# Binder design against an archaeal Sm domain-containing protein

The target is an Sm domain-containing protein from Archaea.

Target sequence: MAAVTGRRFFEELGQLVDKPVVVEDRAGKTYEGVLLGFDSQSMSVALGDVKGAQGTLYHRLILTGSTISKIMATDRPFNLDGLRERLERVFPNMVQYFAEAGVIVVMNKIRLNETGVIEGTGPAADRVRDIYNRFIAETT

Starting minibinder: SNKFPMSAEETQALLKVLKGIGYPRSLLERVVYGELSKQELKELMERVAREVGPENQGNYEIAKRWYEKTVLPQ

A model of the two together, with the target as the first chain:
């Protein structure tokens, strides 16, 4: 059981690579940037395109693990279940949500994810696109 | 394509097993889209049989039944 927990931690951290994060150091200062990588032994991180708390800009910043108190991913996961609920109201009993794959299927033929409609044409697909676009506008 | 049709229940079961083993999202998407060949499914089901955990035995049985009924005969 314990070995799975340690592997999961680094899998979650690895999923943040190339994504915007906020890192807080032990003095309470924050650094906003893109996570470029980390060292699993020291827990040091490399950030790119960094904005410090006082507006100072850094092309690259290495924060040593002993100085870090938090690494925060501020991009929210896309609320696919919320989108599914909207689609279900328009297409009752015709919406399938495959959460593990992050895919919604409408009428067994129109496929979409967080980026929008991936597959599907015709008036129903156009209606799905409209629902997606309104959902995006309301949640950004 | 729809070469190996899957019900929503069969799809969900297979996805849960594969996620539990640690397959990436890109493969899970291909399952939903029906993009896996017979050979790819054979290799995938062989690994699943070796690696499925007790928490997914019920899902594995659903996926295995689908594979034997739908994929193997073709």
């Amino acid at each position: 059981m314990a070995a799975v927990t340690g592997r999961r931690f680094f899998e979650e951290l690895g999923q943040l690579v190339d994504k915007p994060v906020v890192v807080e150091d032990r003095a309470g200062k924050t650094y906003e940037g893109v996570l470029l990588g980390f060292d699993s032994q020291s827990m040091s991180v490399a950030l790119g395109d960094v904005k410090g708390a006082q507006g100072t800009l850094y092309h690259r910043l290495i924060l040593t693990g002993s100085t870090i108190s938090k690494i925060m991913a501020t991009d929210r996961p896309f609320n696919l279940d919320g989108l599914r609920e909207r689609l279900e109201r328009v297409f009752p009993n015709m919406v399938q949500y495959f959460a593990e794959a992050g895919v919604i299927v409408v009428m067994n033929k129109i496929r979409l994810n967080e980026t929008g409609v991936i597959e599907g044409t015709g008036p129903a697909a156009d209606r799905v696109r409209d629902i997606y676009n309104r959902f995006i506008a309301e949640t950004t | 394509s729809n070469k190996f049709p899957m019900s929503a229940e069969e799809t969900q079961a297979l996805l849960k097993v594969l996620k539990g083993i640690g397959y990436p999202r890109s493969l899970l998407e291909r399952v939903v889209y029906g993009e896996l060949s017979k050979q790819e499914l054979k290799e995938l089901m062989e690994r699943v049989a070796r690696e499925v955990g007790p928490e997914n035995q019920g899902n594995y049985e659903i996926a295995k039944r689908w594979y034997e009924k739908t994929v193997l005969p073709q």

All structures and outcomes here are computed, with each effect judged by comparing predicted interfaces rather than by experiment.

## The helices facing target Phe98 and Glu100

Looking at R25V with V32Q, the predicted binding verdict is strongly unfavorable against the starting design, our first template. In the binder's second helix, Arg25 hydrogen-bonds to the backbone of target Ala101 and Gly102 and forms a salt bridge with target Glu114, while Val32 packs on target Phe98 and Val103. Valine cannot make those polar bonds, and glutamine puts an amide on a greasy patch. Either could explain why the variant has no reliable pose.

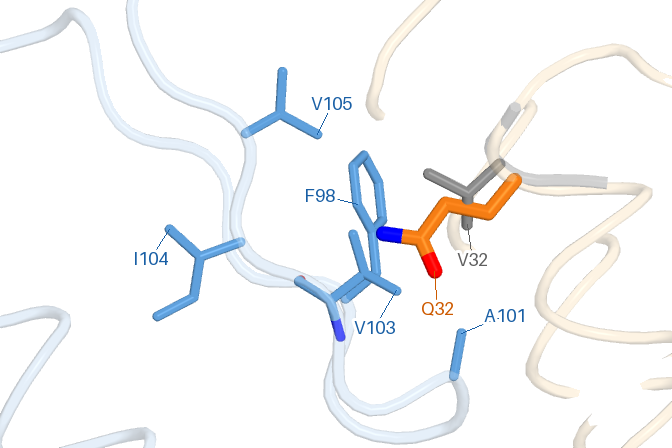
V32Q overlaid on the template's pose near target Phe98 and Val103, with the old side chain gray, the new one orange and target residues blue. In every panel, a dashed line is a polar contact in that particular model; the text follows the consensus of the predictions, so the two can differ.

The next variant, K19N with R25M, is predicted to bind far more weakly than the template. Lys19, in the binder's first helix, lies against target Glu100, and asparagine is shorter and uncharged. Methionine keeps much of Arg25's length but cannot replace its hydrogen bonds or salt bridge. No convincing complex emerges.

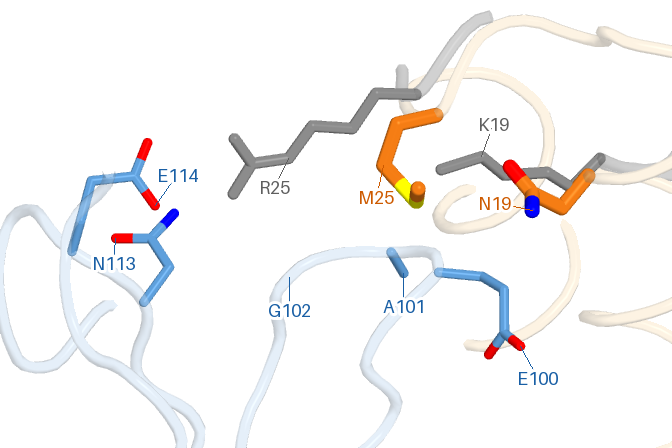
R25M and K19N overlaid on the template's pose near target Glu100, Ala101 and Glu114.

Once K19R and R25F are in the sequence, expected affinity is much lower, with no dependable pose. Position 19 stays positive this time, while phenylalanine again removes Arg25's polar bonds. That shared loss suggests Arg25 anchors the starting pose, although it is never mutated alone.

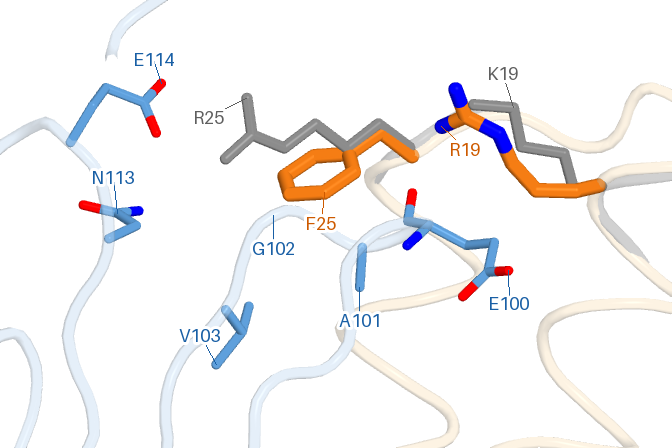
R25F and K19R overlaid on the template's pose near target Glu100, Gly102 and Glu114.

For K16L with E29D, the computed verdict is heavily unfavorable. Binder Lys16 rests on target Glu100, so leucine removes a positive charge beside an acid. Glu29, in the second helix, only grazes target Ala101, Val103 and Asn113, but aspartate tends to be a poorer helix former. The variant's placement is too uncertain to tell which matters.

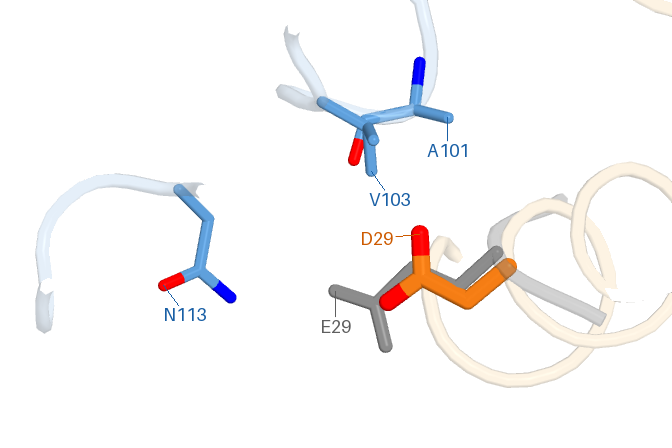
E29D overlaid on the template's pose near target Ala101, Val103 and Asn113.

A variant carrying T11L and L28M is modelled as a much weaker binder. Thr11 in the first helix packs on target Phe98, and Leu28 in the second on target Glu100 and Ala101. Both replacements look reasonable for packing, yet no trustworthy pose results, and the contacts do not explain why.

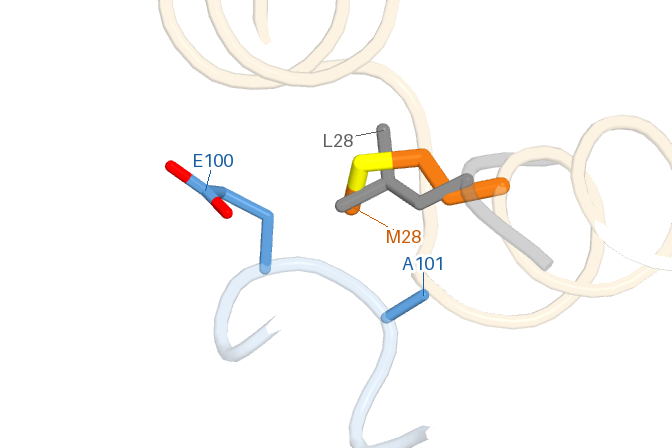
L28M beside target Glu100 and Ala101.

With S7W in place, predicted affinity is lower. Ser7 sits in the binder's N-terminal loop and has no steady contact with the target. Tryptophan adds a large ring without yielding a reliable pose, so there is no evidence that it finds a surface to lie on in this template.

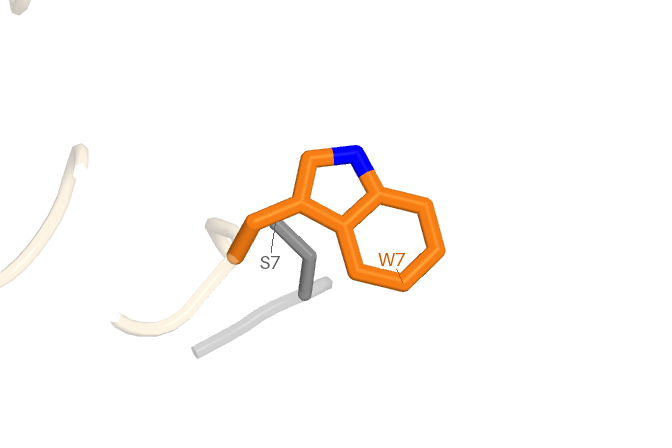
S7W, with no target residue close enough to be drawn.

## The second helix and target Arg111

Looking at E29R with V32G, the predicted verdict is favorable, and this variant becomes the template. Arg29 only brushes target Ala101, much like the glutamate before it. Position 32 gives up its packing on target Phe98 and Val103 and instead makes a backbone hydrogen bond to target Arg111.

The whole pose shifts. Binder Arg25 loses its hydrogen bonds and salt bridge, while the N-terminal end engages: Asn2 packs on target Glu119, and the backbones of Met6 and Ala8 bond to target Arg111 and Asn108, respectively. Removing the valine side chain may allow this new seating, but the two mutations cannot be separated.

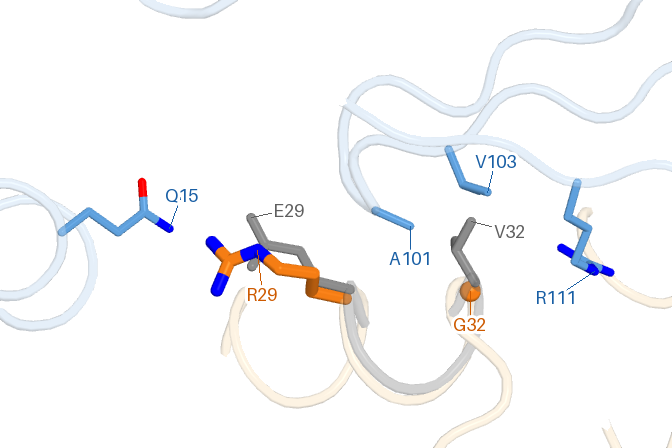
V32G and E29R near target Ala101, Val103 and Arg111, with the old binder overlaid on the new pose.

The pair A8V and L15H is predicted to bind far more weakly than this template and has no settled pose. Both sit in the first helix. Ala8 packs on target Gln96 while its backbone bonds to Asn108, and Leu15 covers target Phe98 and Ala101. Valine may crowd the first site, and the more polar histidine may suit the second poorly.

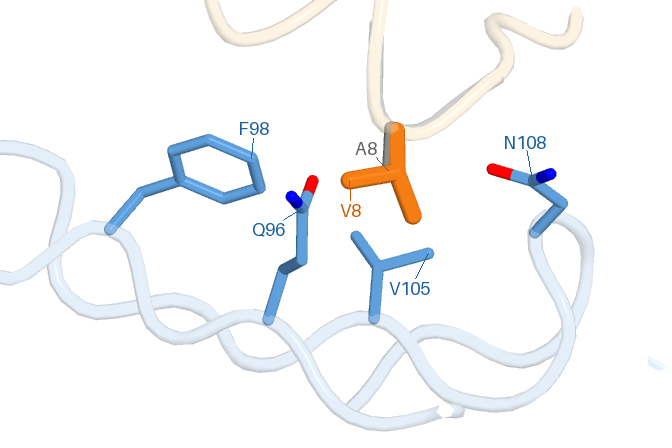
A8V overlaid on the template's pose near target Gln96, Val105 and Asn108.

Once M6Q and R25Y are in, expected affinity drops. Gln6 keeps the loop's backbone bond to target Arg111. Position 25 goes from skimming target Glu100 to packing on target Phe10 and Phe38, and binder Ala8 picks up target Phe98. Aromatic packing sounds attractive, and these contacts do not account for the decline.

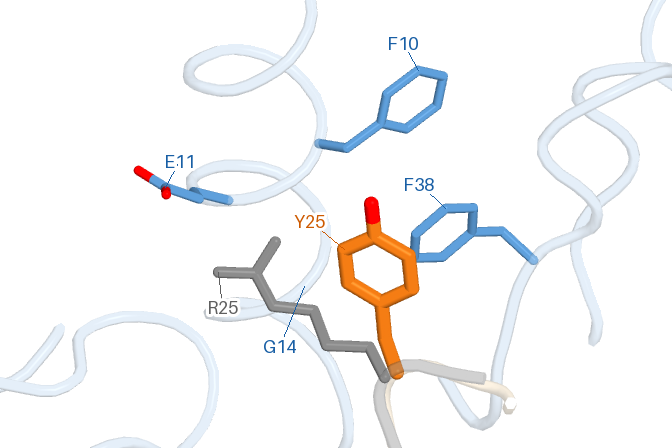
R25Y beside target Phe10 and Phe38, with the old binder overlaid on the new pose.

## The N-terminal end and the target's loops

For P5S with E9P, the modelled verdict is unfavorable. In the binder's loop, Ser5 makes a hydrogen bond to target Glu119, which proline hardly reached. Position 9, early in the first helix, remains at the edge of target Asn108. A looser loop or an altered helix start may cost more than the new bond returns.

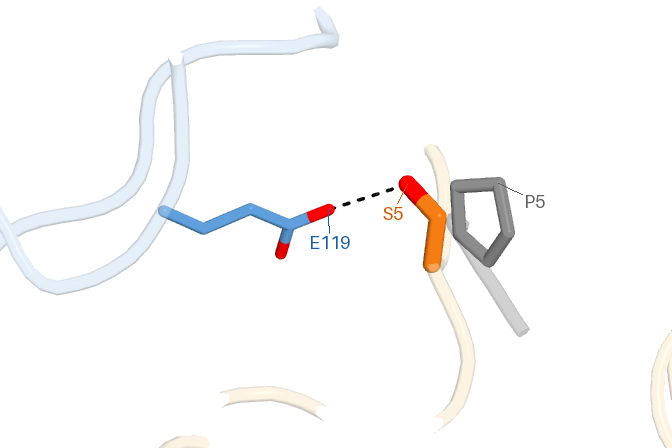
P5S beside target Glu119.

The variant with N2L and A8S is expected to bind much more weakly, and it cannot be placed with confidence. Leucine cannot make binder Asn2's side-chain hydrogen bonds, and that residue both bonds to and packs on target Glu119. Serine adds a hydroxyl where Ala8 fits against target Gln96. Either change could unsettle this end of the interface.

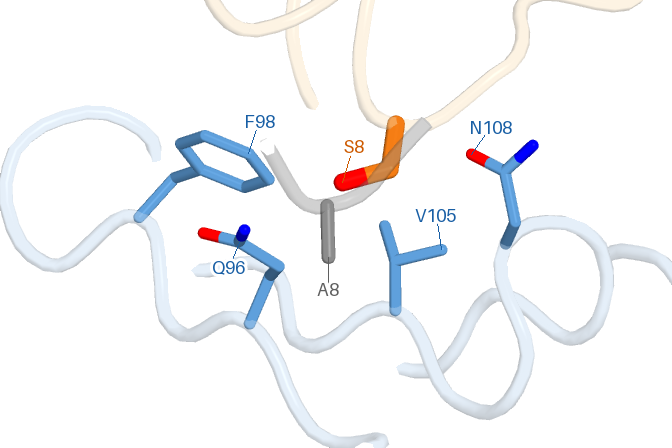
A8S near target Gln96, Val105 and Asn108.

## The target's Gln96 to Glu114 surface

With Q12R and Y33H in the sequence, predicted affinity is higher, and both mutations join the template. In the first helix, Arg12 keeps glutamine's packing on target Phe98 and adds a hydrogen bond to target Gln96. In the second, Tyr33 packed on target Asn113 and Ile118. His33 instead packs on Val103 and Asn113, and hydrogen-bonds to Asn113 and the backbone of Ala101 and Gly102.

Binder Arg29 also settles on target Ala101 and forms a salt bridge with Glu114. His33 and Arg29 thus take over the partners Arg25 had in the starting pose, which plausibly contributes to the gain, though Arg12 may too.

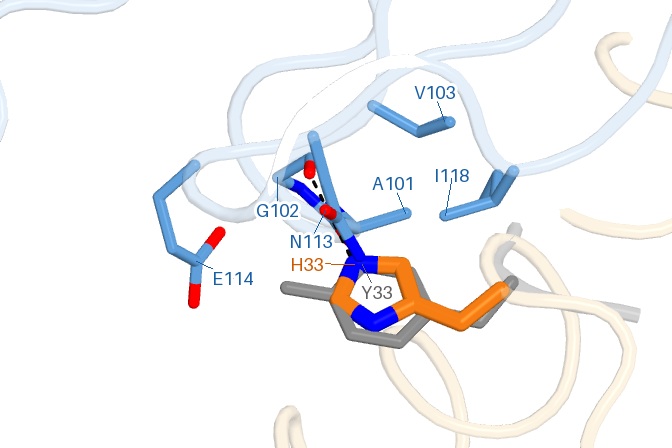
Y33H among target Ala101, Gly102, Val103 and Asn113.

Looking at S7I with A8N, the computed verdict is sharply unfavorable, with no credible pose. Binder Ser7 has only glancing contact with target Asn108 and Arg111, whereas Ala8 packs on target Gln96 and Val105 and bonds to Asn108 through its backbone. Valine, serine and asparagine at position 8 have each appeared in much poorer variants. That suggests a snug site suited to alanine, although each came with a second mutation.

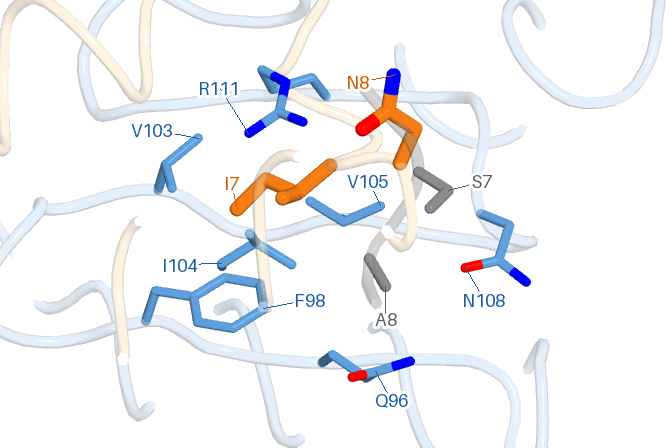
A8N and S7I overlaid on the template's pose near target Gln96, Val105, Asn108 and Arg111.

G22Y with G32Q is predicted to bind far more weakly than the template, again without a reliable pose. Binder Gly22 makes no lasting target contact, but it lies in the loop between the helices, where glycine may ease the turn. At position 32, a glutamine side chain could obstruct the backbone's approach to target Arg111.

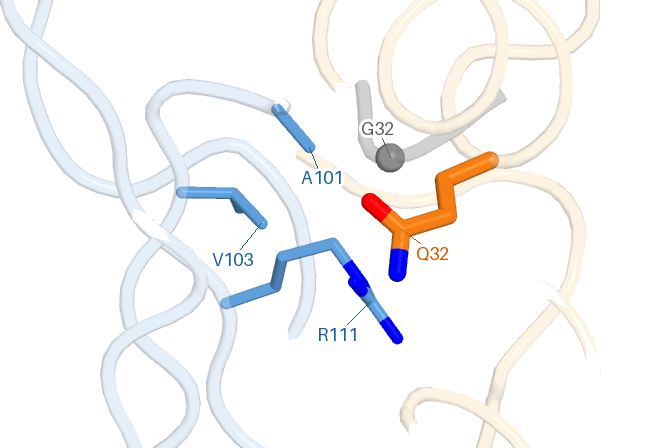
G32Q overlaid on the template's pose near target Ala101, Val103 and Arg111.

Once L28A and H33R are in, modelled affinity is far lower. Position 28 has only marginal contact with target Glu100 and Ala101 either way. Arg33 forms a salt bridge with target Glu114 but gives up all of histidine's hydrogen bonds and packing. Binder Lys19 also stops packing on target Glu100, while Ala8 gains target Phe98. The salt bridge seems a poor trade, though shrinking Leu28 could also weaken the binder's own fold.

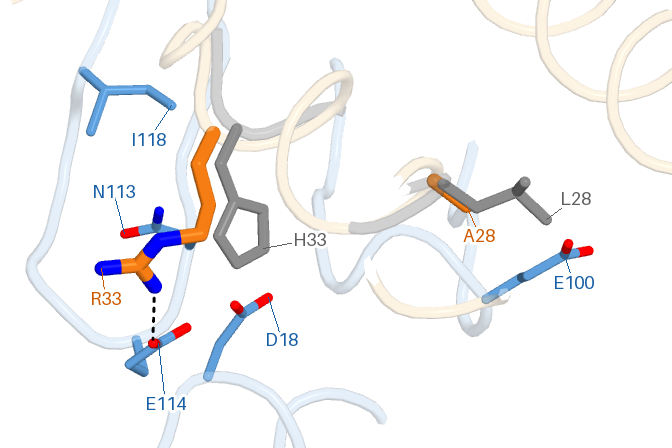
H33R and L28A near target Glu100, Asn113 and Glu114, with the old binder overlaid on the new pose.

For K19S, the predicted verdict is neutral, and the template keeps its lysine. Binder Lys19 packs on target Glu100 and forms a salt bridge with it. Serine makes no steady contact, while binder Leu28 now packs on Glu100. Either that compensates, or the salt bridge is worth little.

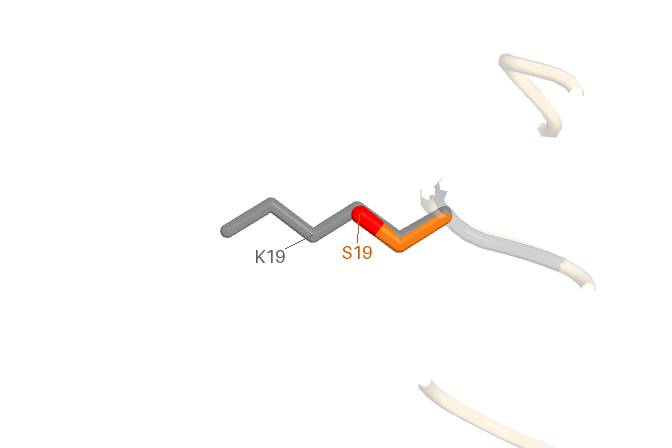
K19S, with the old binder overlaid on the new pose and no target residue close enough to be drawn.

## Around target Arg111 and Glu119

The single mutation T11I is predicted to bind more strongly and is carried forward. Binder Thr11 packs on target Phe98 and hydrogen-bonds to Arg111, whereas Ile11 packs on both. Binder Met6 switches its backbone bond from target Arg111 to Glu119, and His33 loses its packing on target Val103. Isoleucine keeps threonine's branched shape and probably covers the aromatic ring and arginine's long side chain better. The earlier leucine here came with another mutation and a different template, so it is no direct comparison.

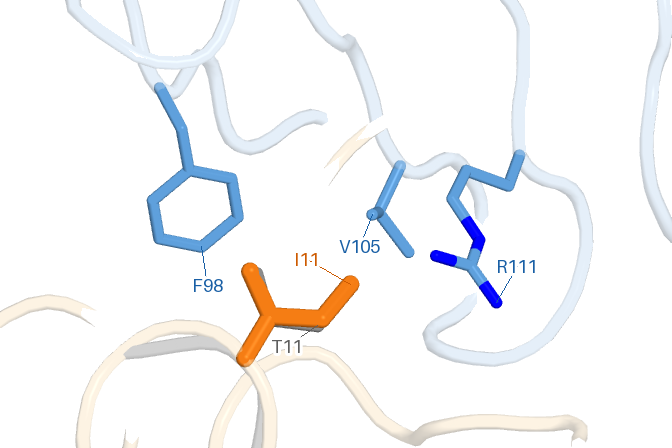
T11I near target Phe98, Val105 and Arg111, with the old binder overlaid on the new pose.

With K3L and S7W in the sequence, expected affinity rises, and both enter the template. Binder Lys3 had no consistent contact, but Leu3 packs on target Ile118 and Glu119. Ser7 only skirted target Asn108, while Trp7 lies on Asn108 and Lys109. The backbone of binder Phe4 gains a bond to target Arg111, and Ala8 now bonds backbone to backbone with Asn108.

S7W alone was unfavorable in the starting design. The shifted pose may now give the ring somewhere to rest, or Leu3 may supply the benefit.

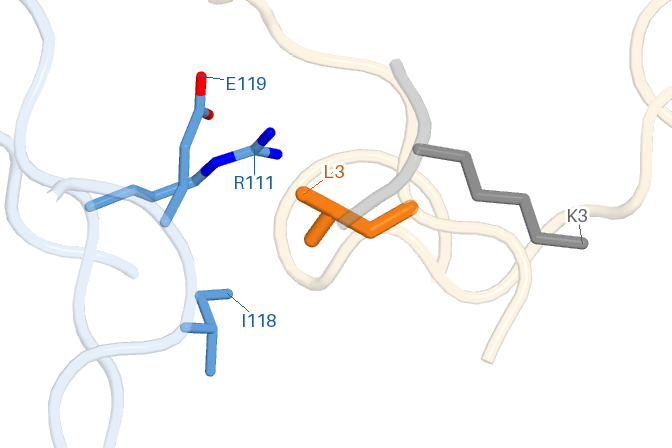
K3L beside target Arg111, Ile118 and Glu119.

## The whole interface

This last variant is the best overall. It carries K3L, S7W, T11I, Q12R, E29R, V32G and Y33H, has a confidently modelled interface, and is predicted to bind far better than the starting design.

Final sequence: SNLFPMWAEEIRALLKVLKGIGYPRSLLRRVGHGELSKQELKELMERVAREVGPENQGNYEIAKRWYEKTVLPQ

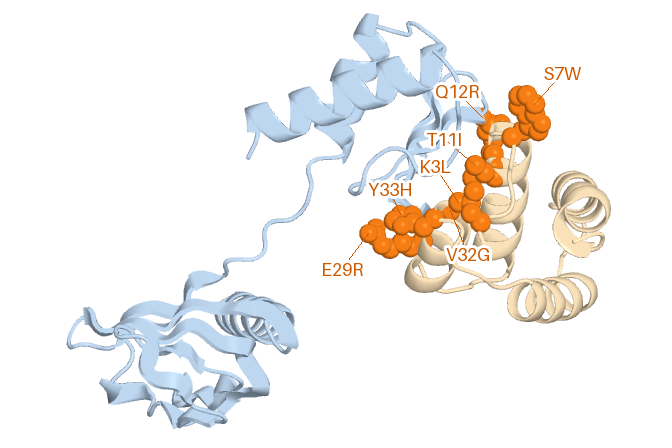
The final complex, with the target pale blue, the binder pale orange and side chains that differ from the start as orange spheres.

The predictions favor nonpolar cover for target Phe98 from binder Ile11 and Leu15, with Arg12 packing alongside and bonding to target Gln96. Ile11 is the only gain traced to a single mutation. They also favor polar partners for the target's Ala101 and Gly102 backbone, Asn113 and Glu114, supplied by binder His33 and Arg29.

Small residues appear to suit the places where the binder's backbone meets the target: Ala8 at Asn108 and Gly32 at Arg111. In this pose, large hydrophobic side chains in the binder's loop are favored as a pair, with Leu3 on target Ile118 and Glu119 and Trp7 on target Asn108 and Lys109. Binder Lys19 looks dispensable.

The paired mutations suggest avoiding larger or polar side chains at binder positions 8 and 32, histidine at 15, and arginine in place of His33. They also argue against removing Arg25 while it is the binder's anchor on target Ala101, Gly102 and Glu114.